How does a small helical protein grip an exposed patch of β-strands and loops, where oily side chains lie among charged ones? Covering the oily groups frees water, but a covered charge needs a new partner. That is the problem posed here by fructose-6-phosphate aldolase from Bacteroidota.

The target sequence, possibly a single domain: MYILKTKGTAKIPDYVQIRDAEFILSSHFTLKEMNASLSRNGMAKYKDRLMGIINDLPFGELKQFDL

The starting minibinder, 82 residues in three helices: SIAALKAEVLRMRREYLRFAQEQGGNPEASRPVDDAIFDAWLRRLDEMDEESDLRDFEDYLRQQRRNAEQIGRLYRAKRAAQ

All structures and outcomes here are computed predictions, untested by experiment. Each mutant is built from, and compared with, the best design so far, called the reference. Replacements are always in the binder.

Arg44, in helix 2, rests against the target's Pro13. What is Arg44→Leu likely to do to binding?

Result: Likely nothing. Leucine meets the target's Ile12 instead, perhaps trading one modest contact for another. The starting design remains the reference.

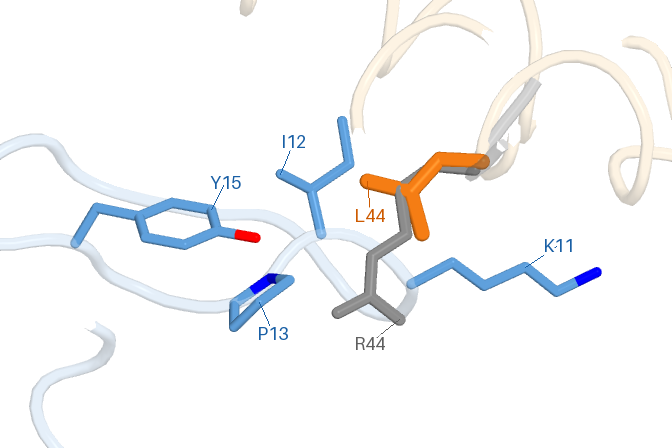
Arg44→Leu, with the old side chain gray, the new one orange, and target Lys11, Ile12, Pro13 and Tyr15 blue. In every panel, a dashed line is a polar contact in that particular model; the text follows the consensus of the predictions, so the two can differ.

In helix 3, Asp53 forms a salt bridge with target Lys11, and Gln64 touches target Thr6. What happens with Asp53→Glu and Gln64→Thr?

Result: Predicted binding stays put. The binder shifts and Thr64 makes no lasting contact, but the longer acid keeps the salt bridge.

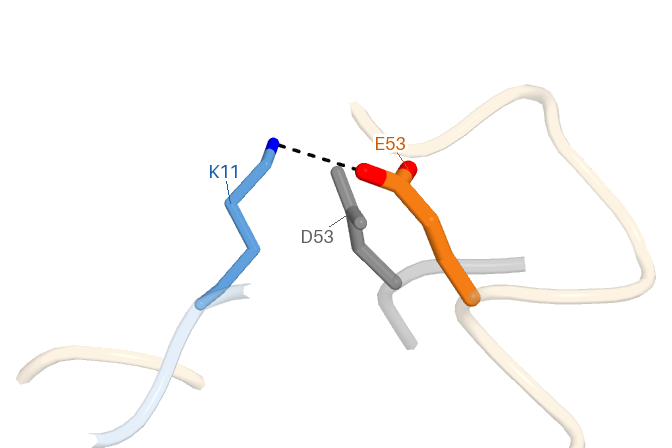
Asp53→Glu beside target Lys11.

Val33 in helix 2 touches target Leu25, while Ile71 in helix 3 lies against target Arg19 and Phe23. Is Val33→Asn with Ile71→Trp favourable?

Result: Neutral, by prediction. Asn33 hydrogen-bonds to the target's Leu25 backbone, and Trp71 additionally reaches target Tyr2, Leu4 and Leu62. The cost of taking asparagine out of water may offset these gains.

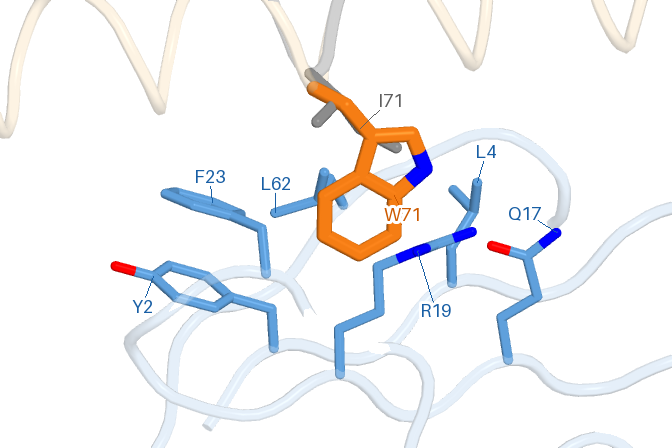
Ile71→Trp among target Tyr2, Leu4, Arg19, Phe23 and Leu62.

Binder Gln23 and Ser30 graze target Glu22 and Ile24, respectively; Val33 and the loop residue Met48 rest on target Leu25 and Ile12. What are Gln23→Asn, Ser30→Met, Val33→Phe and Met48→Glu likely to do?

Result: Probably very little. The binder moves, and Glu48 pairs with target Lys11, but Phe33 finds no stable partner. Gains and losses may cancel.

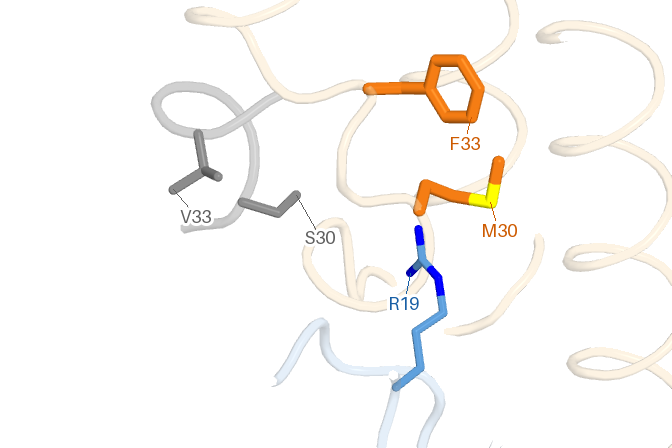
Val33→Phe and Ser30→Met near target Arg19, with the old binder overlaid on the new pose.

Asp56, in helix 3, sits against target Thr9. What happens to binding with Asp56→Met?

Result: Predicted binding decreases, so Asp56 stays. The mutant cannot be placed reliably on the target, leaving no contacts to interpret. A short polar side chain may suit this loop better than a long oily one.

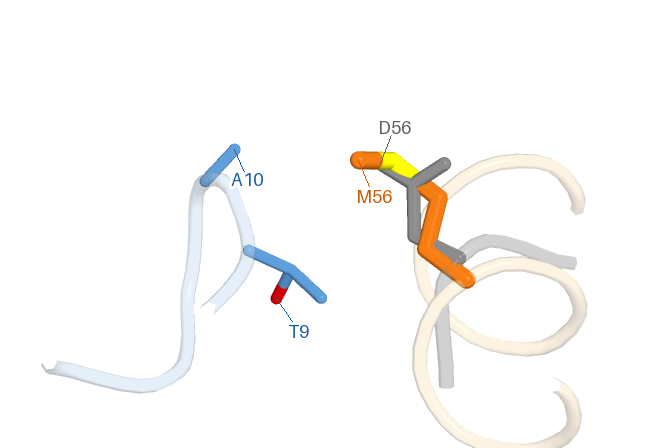
Asp56→Met beside target Thr9 and Ala10.

Binder Ile37 touches target His28, and Asp49 grazes target Lys11; Arg44 meets target Pro13, and Ile71 target Arg19 and Phe23. Are Ile37→Ala, Arg44→Ala, Asp49→Ile and Ile71→Leu favourable together?

Result: Neither favourable nor harmful, as modelled. Both alanines scarcely reach the target, Ile49 has no lasting partner, and Leu71 lies on target Arg19 and Leu62. New hydrogen bonds from the binder's backbone to target Gln17 and Arg19 may compensate.

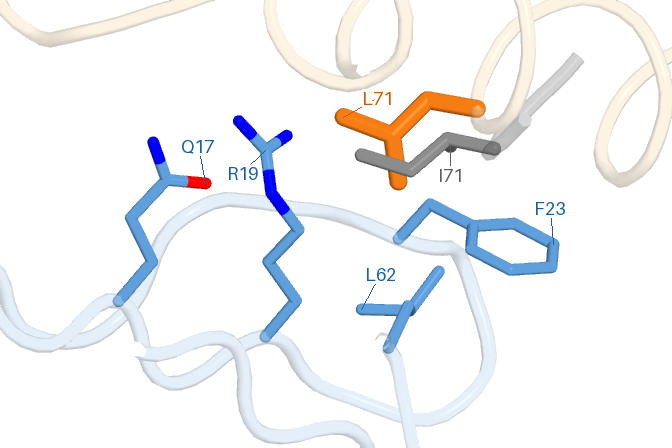
Ile71→Leu among target Gln17, Arg19, Phe23 and Leu62.

The reference still has Arg44 against target Pro13. What is Arg44→Ile likely to do?

Result: Likely nothing. Isoleucine only brushes target Lys11, Ile12 and Pro13. As with leucine, hydrophobic character alone seems insufficient here.

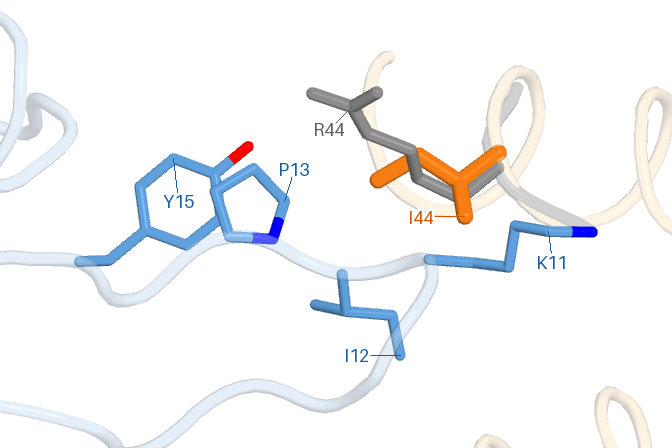
Arg44→Ile near target Lys11, Ile12, Pro13 and Tyr15.

Ser30 skims target Ile24, and Gln63, in helix 3, hydrogen-bonds to the target's Lys7 backbone. What follows from Ser30→Ala and Gln63→Glu?

Result: Computed binding holds steady. Both new residues make only glancing contacts, and the hydrogen bond disappears, suggesting that it is dispensable.

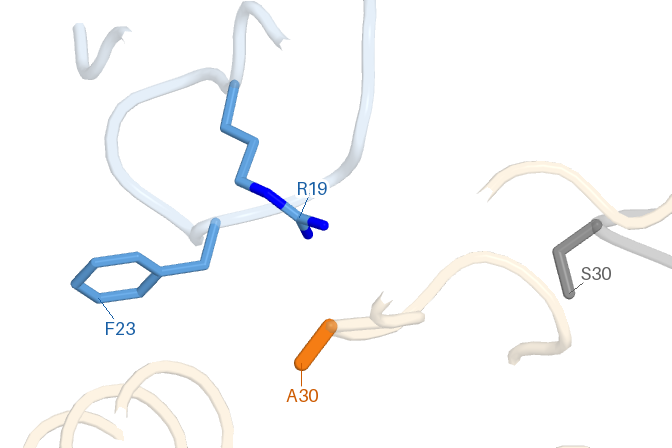
Ser30→Ala near target Arg19 and Phe23, with the old binder overlaid on the new pose.

Ala40, in helix 2, just reaches target Tyr15, while Asp53 pairs with target Lys11. Would Ala40→Ile with Asp53→Glu be favourable?

Result: The prediction is neutral, and the starting design is still the reference. Ile40 settles against target Tyr15 without evident benefit. Glu53 again keeps the salt bridge, so either acid seems to serve.

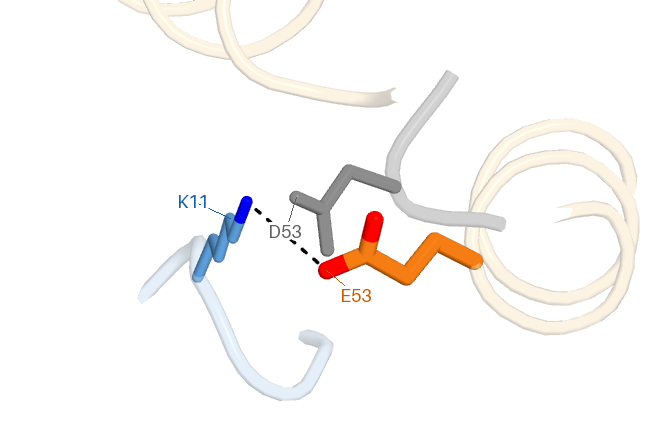
Asp53→Glu next to target Lys11.

Val33 and Arg44 touch target Leu25 and Pro13, whereas binder Ala36 (helix 2) and Arg79 (helix 3) have no regular partners. What are Val33→Ile, Ala36→Arg, Arg44→Phe and Arg79→Lys likely to do to binding?

Result: Likely enhance it, and all four enter the reference. Phe44 spans target Ile12, Pro13 and Tyr15, and Arg36 lies along target Leu25, hydrogen-bonding to its backbone. Ile33 and Lys79 make little or no contact. A broad ring may cover this patch better than leucine or isoleucine, though the credit cannot be assigned to one replacement.

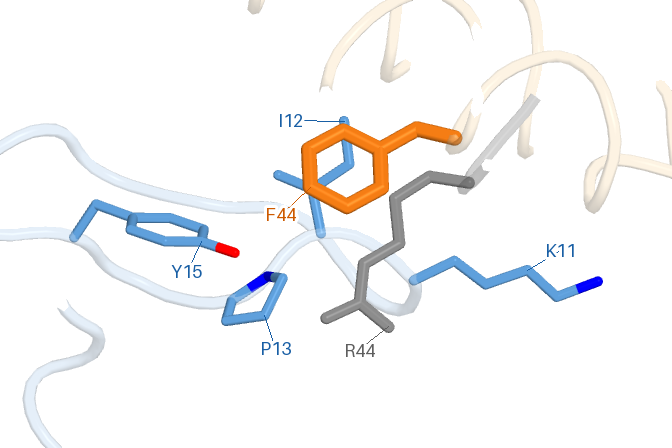
Arg44→Phe beside target Lys11, Ile12, Pro13 and Tyr15.

In this reference, Asp34 of helix 2 lies against target Leu25. What happens with Asp34→Tyr?

Result: Predicted binding increases, and Tyr34 is kept. It touches the same leucine, while binder Ile33 gains contact with target Ser26 and a few contacts elsewhere lapse. An aromatic ring is probably a better neighbour for leucine than a carboxylate, which prefers water.

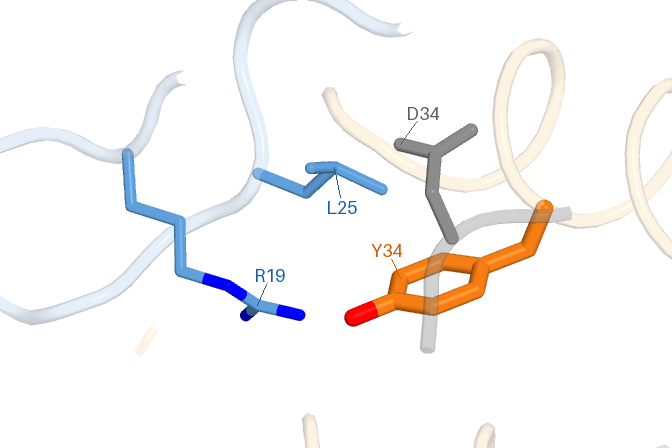
Asp34→Tyr near target Arg19 and Leu25, with the old binder overlaid on the new pose.

Lys78, late in helix 3, hydrogen-bonds to the target's Ala21 backbone. Is Lys78→Val a favourable change?

Result: It is predicted to be neutral, so lysine stays. Valine leans on target Phe23, perhaps making up for the lost bond with nonpolar contact.

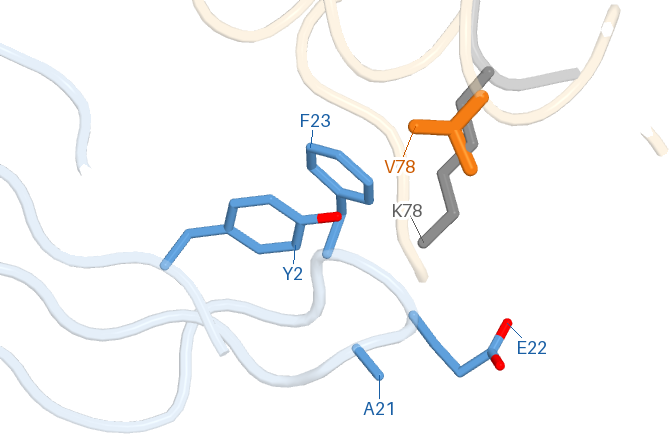
Lys78→Val near target Tyr2, Ala21, Glu22 and Phe23.

Phe44 covers target Ile12, Pro13 and Tyr15, and Lys79 now grazes target Glu22. What are Phe44→Arg and Lys79→Arg likely to do to binding?

Result: Likely diminish it; the reference stands. Arg44 retains only target Pro13, Arg79 has no lasting partner, and binder Asp49 loses a salt bridge to target Lys11. Losing the ring is the likelier cause, although the two replacements are not separated.

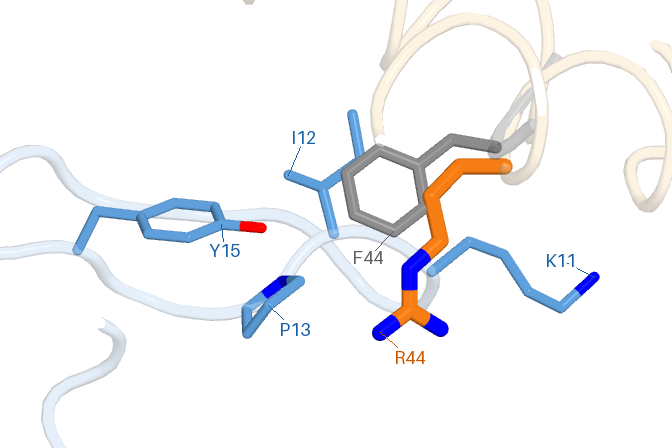
Phe44→Arg beside target Lys11, Ile12, Pro13 and Tyr15.

Ile37 and Tyr75 rest on target His28 and Phe23, Asp49 pairs with target Lys11, and Lys79 skims target Glu22. What happens with Ile37→Val, Asp49→Ser, Tyr75→Glu and Lys79→Leu?

Result: Modelled binding decreases, and none is kept. Val37 and Glu75 retain their partners, but Ser49 and Leu79 have none. Putting a charge against target Phe23 may be costly, and the lost salt bridge could contribute.

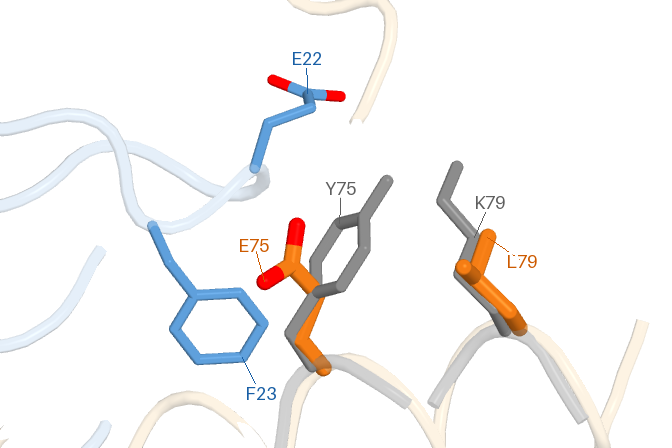
Tyr75→Glu and Lys79→Leu near target Glu22 and Phe23.

Neither Ile2 in helix 1 nor Asp59 in helix 3 consistently touches the target. Are Ile2→Lys and Asp59→Ser favourable?

Result: Yes, by prediction, and both join the reference. Neither new residue engages the target. Elsewhere, binder Gln23 gains contacts with target Glu22 and Ile24, while binder Asp49 loses its salt bridge and Gln63 its hydrogen bond. The contacts do not clearly explain the gain.

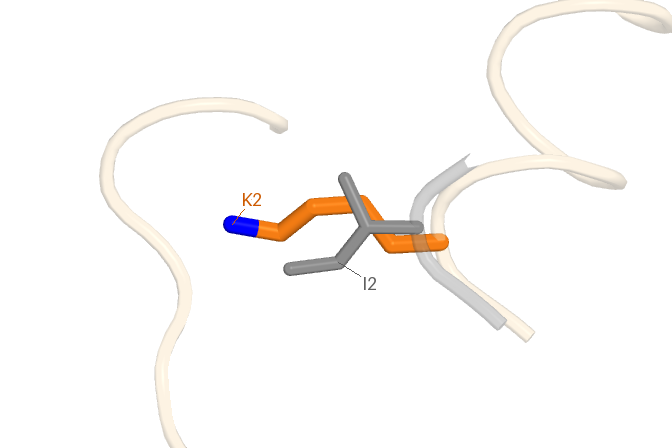
Ile2→Lys, with no target residue close enough to draw.

Glu58 and Ala68, both in helix 3, also lack steady partners on the target. What are Glu58→Arg and Ala68→Gln likely to do to binding?

Result: Likely enhance it, and both are carried forward. Gln68 hydrogen-bonds to target Arg19, which alanine's methyl group cannot do. That is a plausible cause, though Arg58, still without a partner, might help through charge or helix stability.

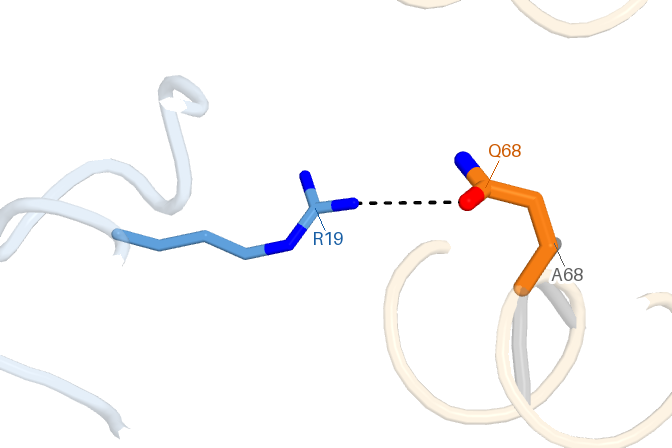
Ala68→Gln beside target Arg19.

This mutant is the best design overall, with a confidently modelled interface and far better predicted binding than the start: SKAALKAEVLRMRREYLRFAQEQGGNPEASRPIYDRIFDAWLRFLDEMDEESDLRDFRSYLRQQRRNQEQIGRLYRAKKAAQ

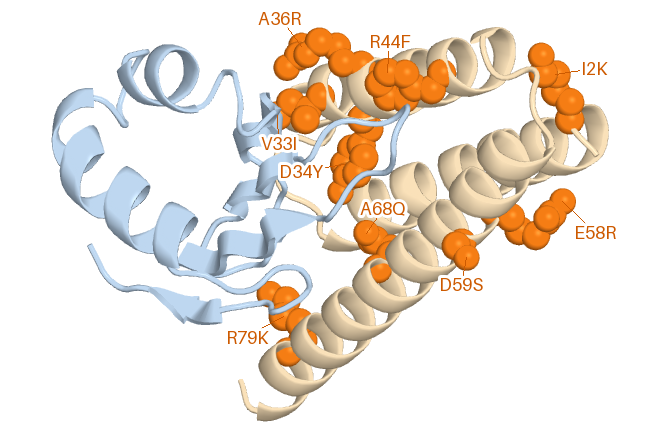
The final complex, with the target pale blue, the binder pale orange, and side chains that differ from the start as orange spheres.

What, then, does this target want? The predictions favour aromatic rings against its exposed nonpolar groups: binder Tyr34 on target Leu25, the only gain traced to a single replacement, and probably Phe44 on target Ile12 and Pro13. Binder Met48, Phe57 and Tyr60 also surround target Ile12, while Ile71, Leu74 and Tyr75 cover target Phe23. Binder Ile33 and Ile37 lie along the target from Leu25 to His28.

Around these patches, the predictions favour matched polar partners: an acid at binder position 53 for target Lys11, glutamine at 68 for target Arg19, and aspartate at 56 beside target Thr9. They argue against methionine at 56 and aspartate at 34 and, less certainly, against arginine at 44 and glutamate at 75. Extra bulk alone, as in the mutants carrying Trp71 or Ile40, brings no predicted advantage.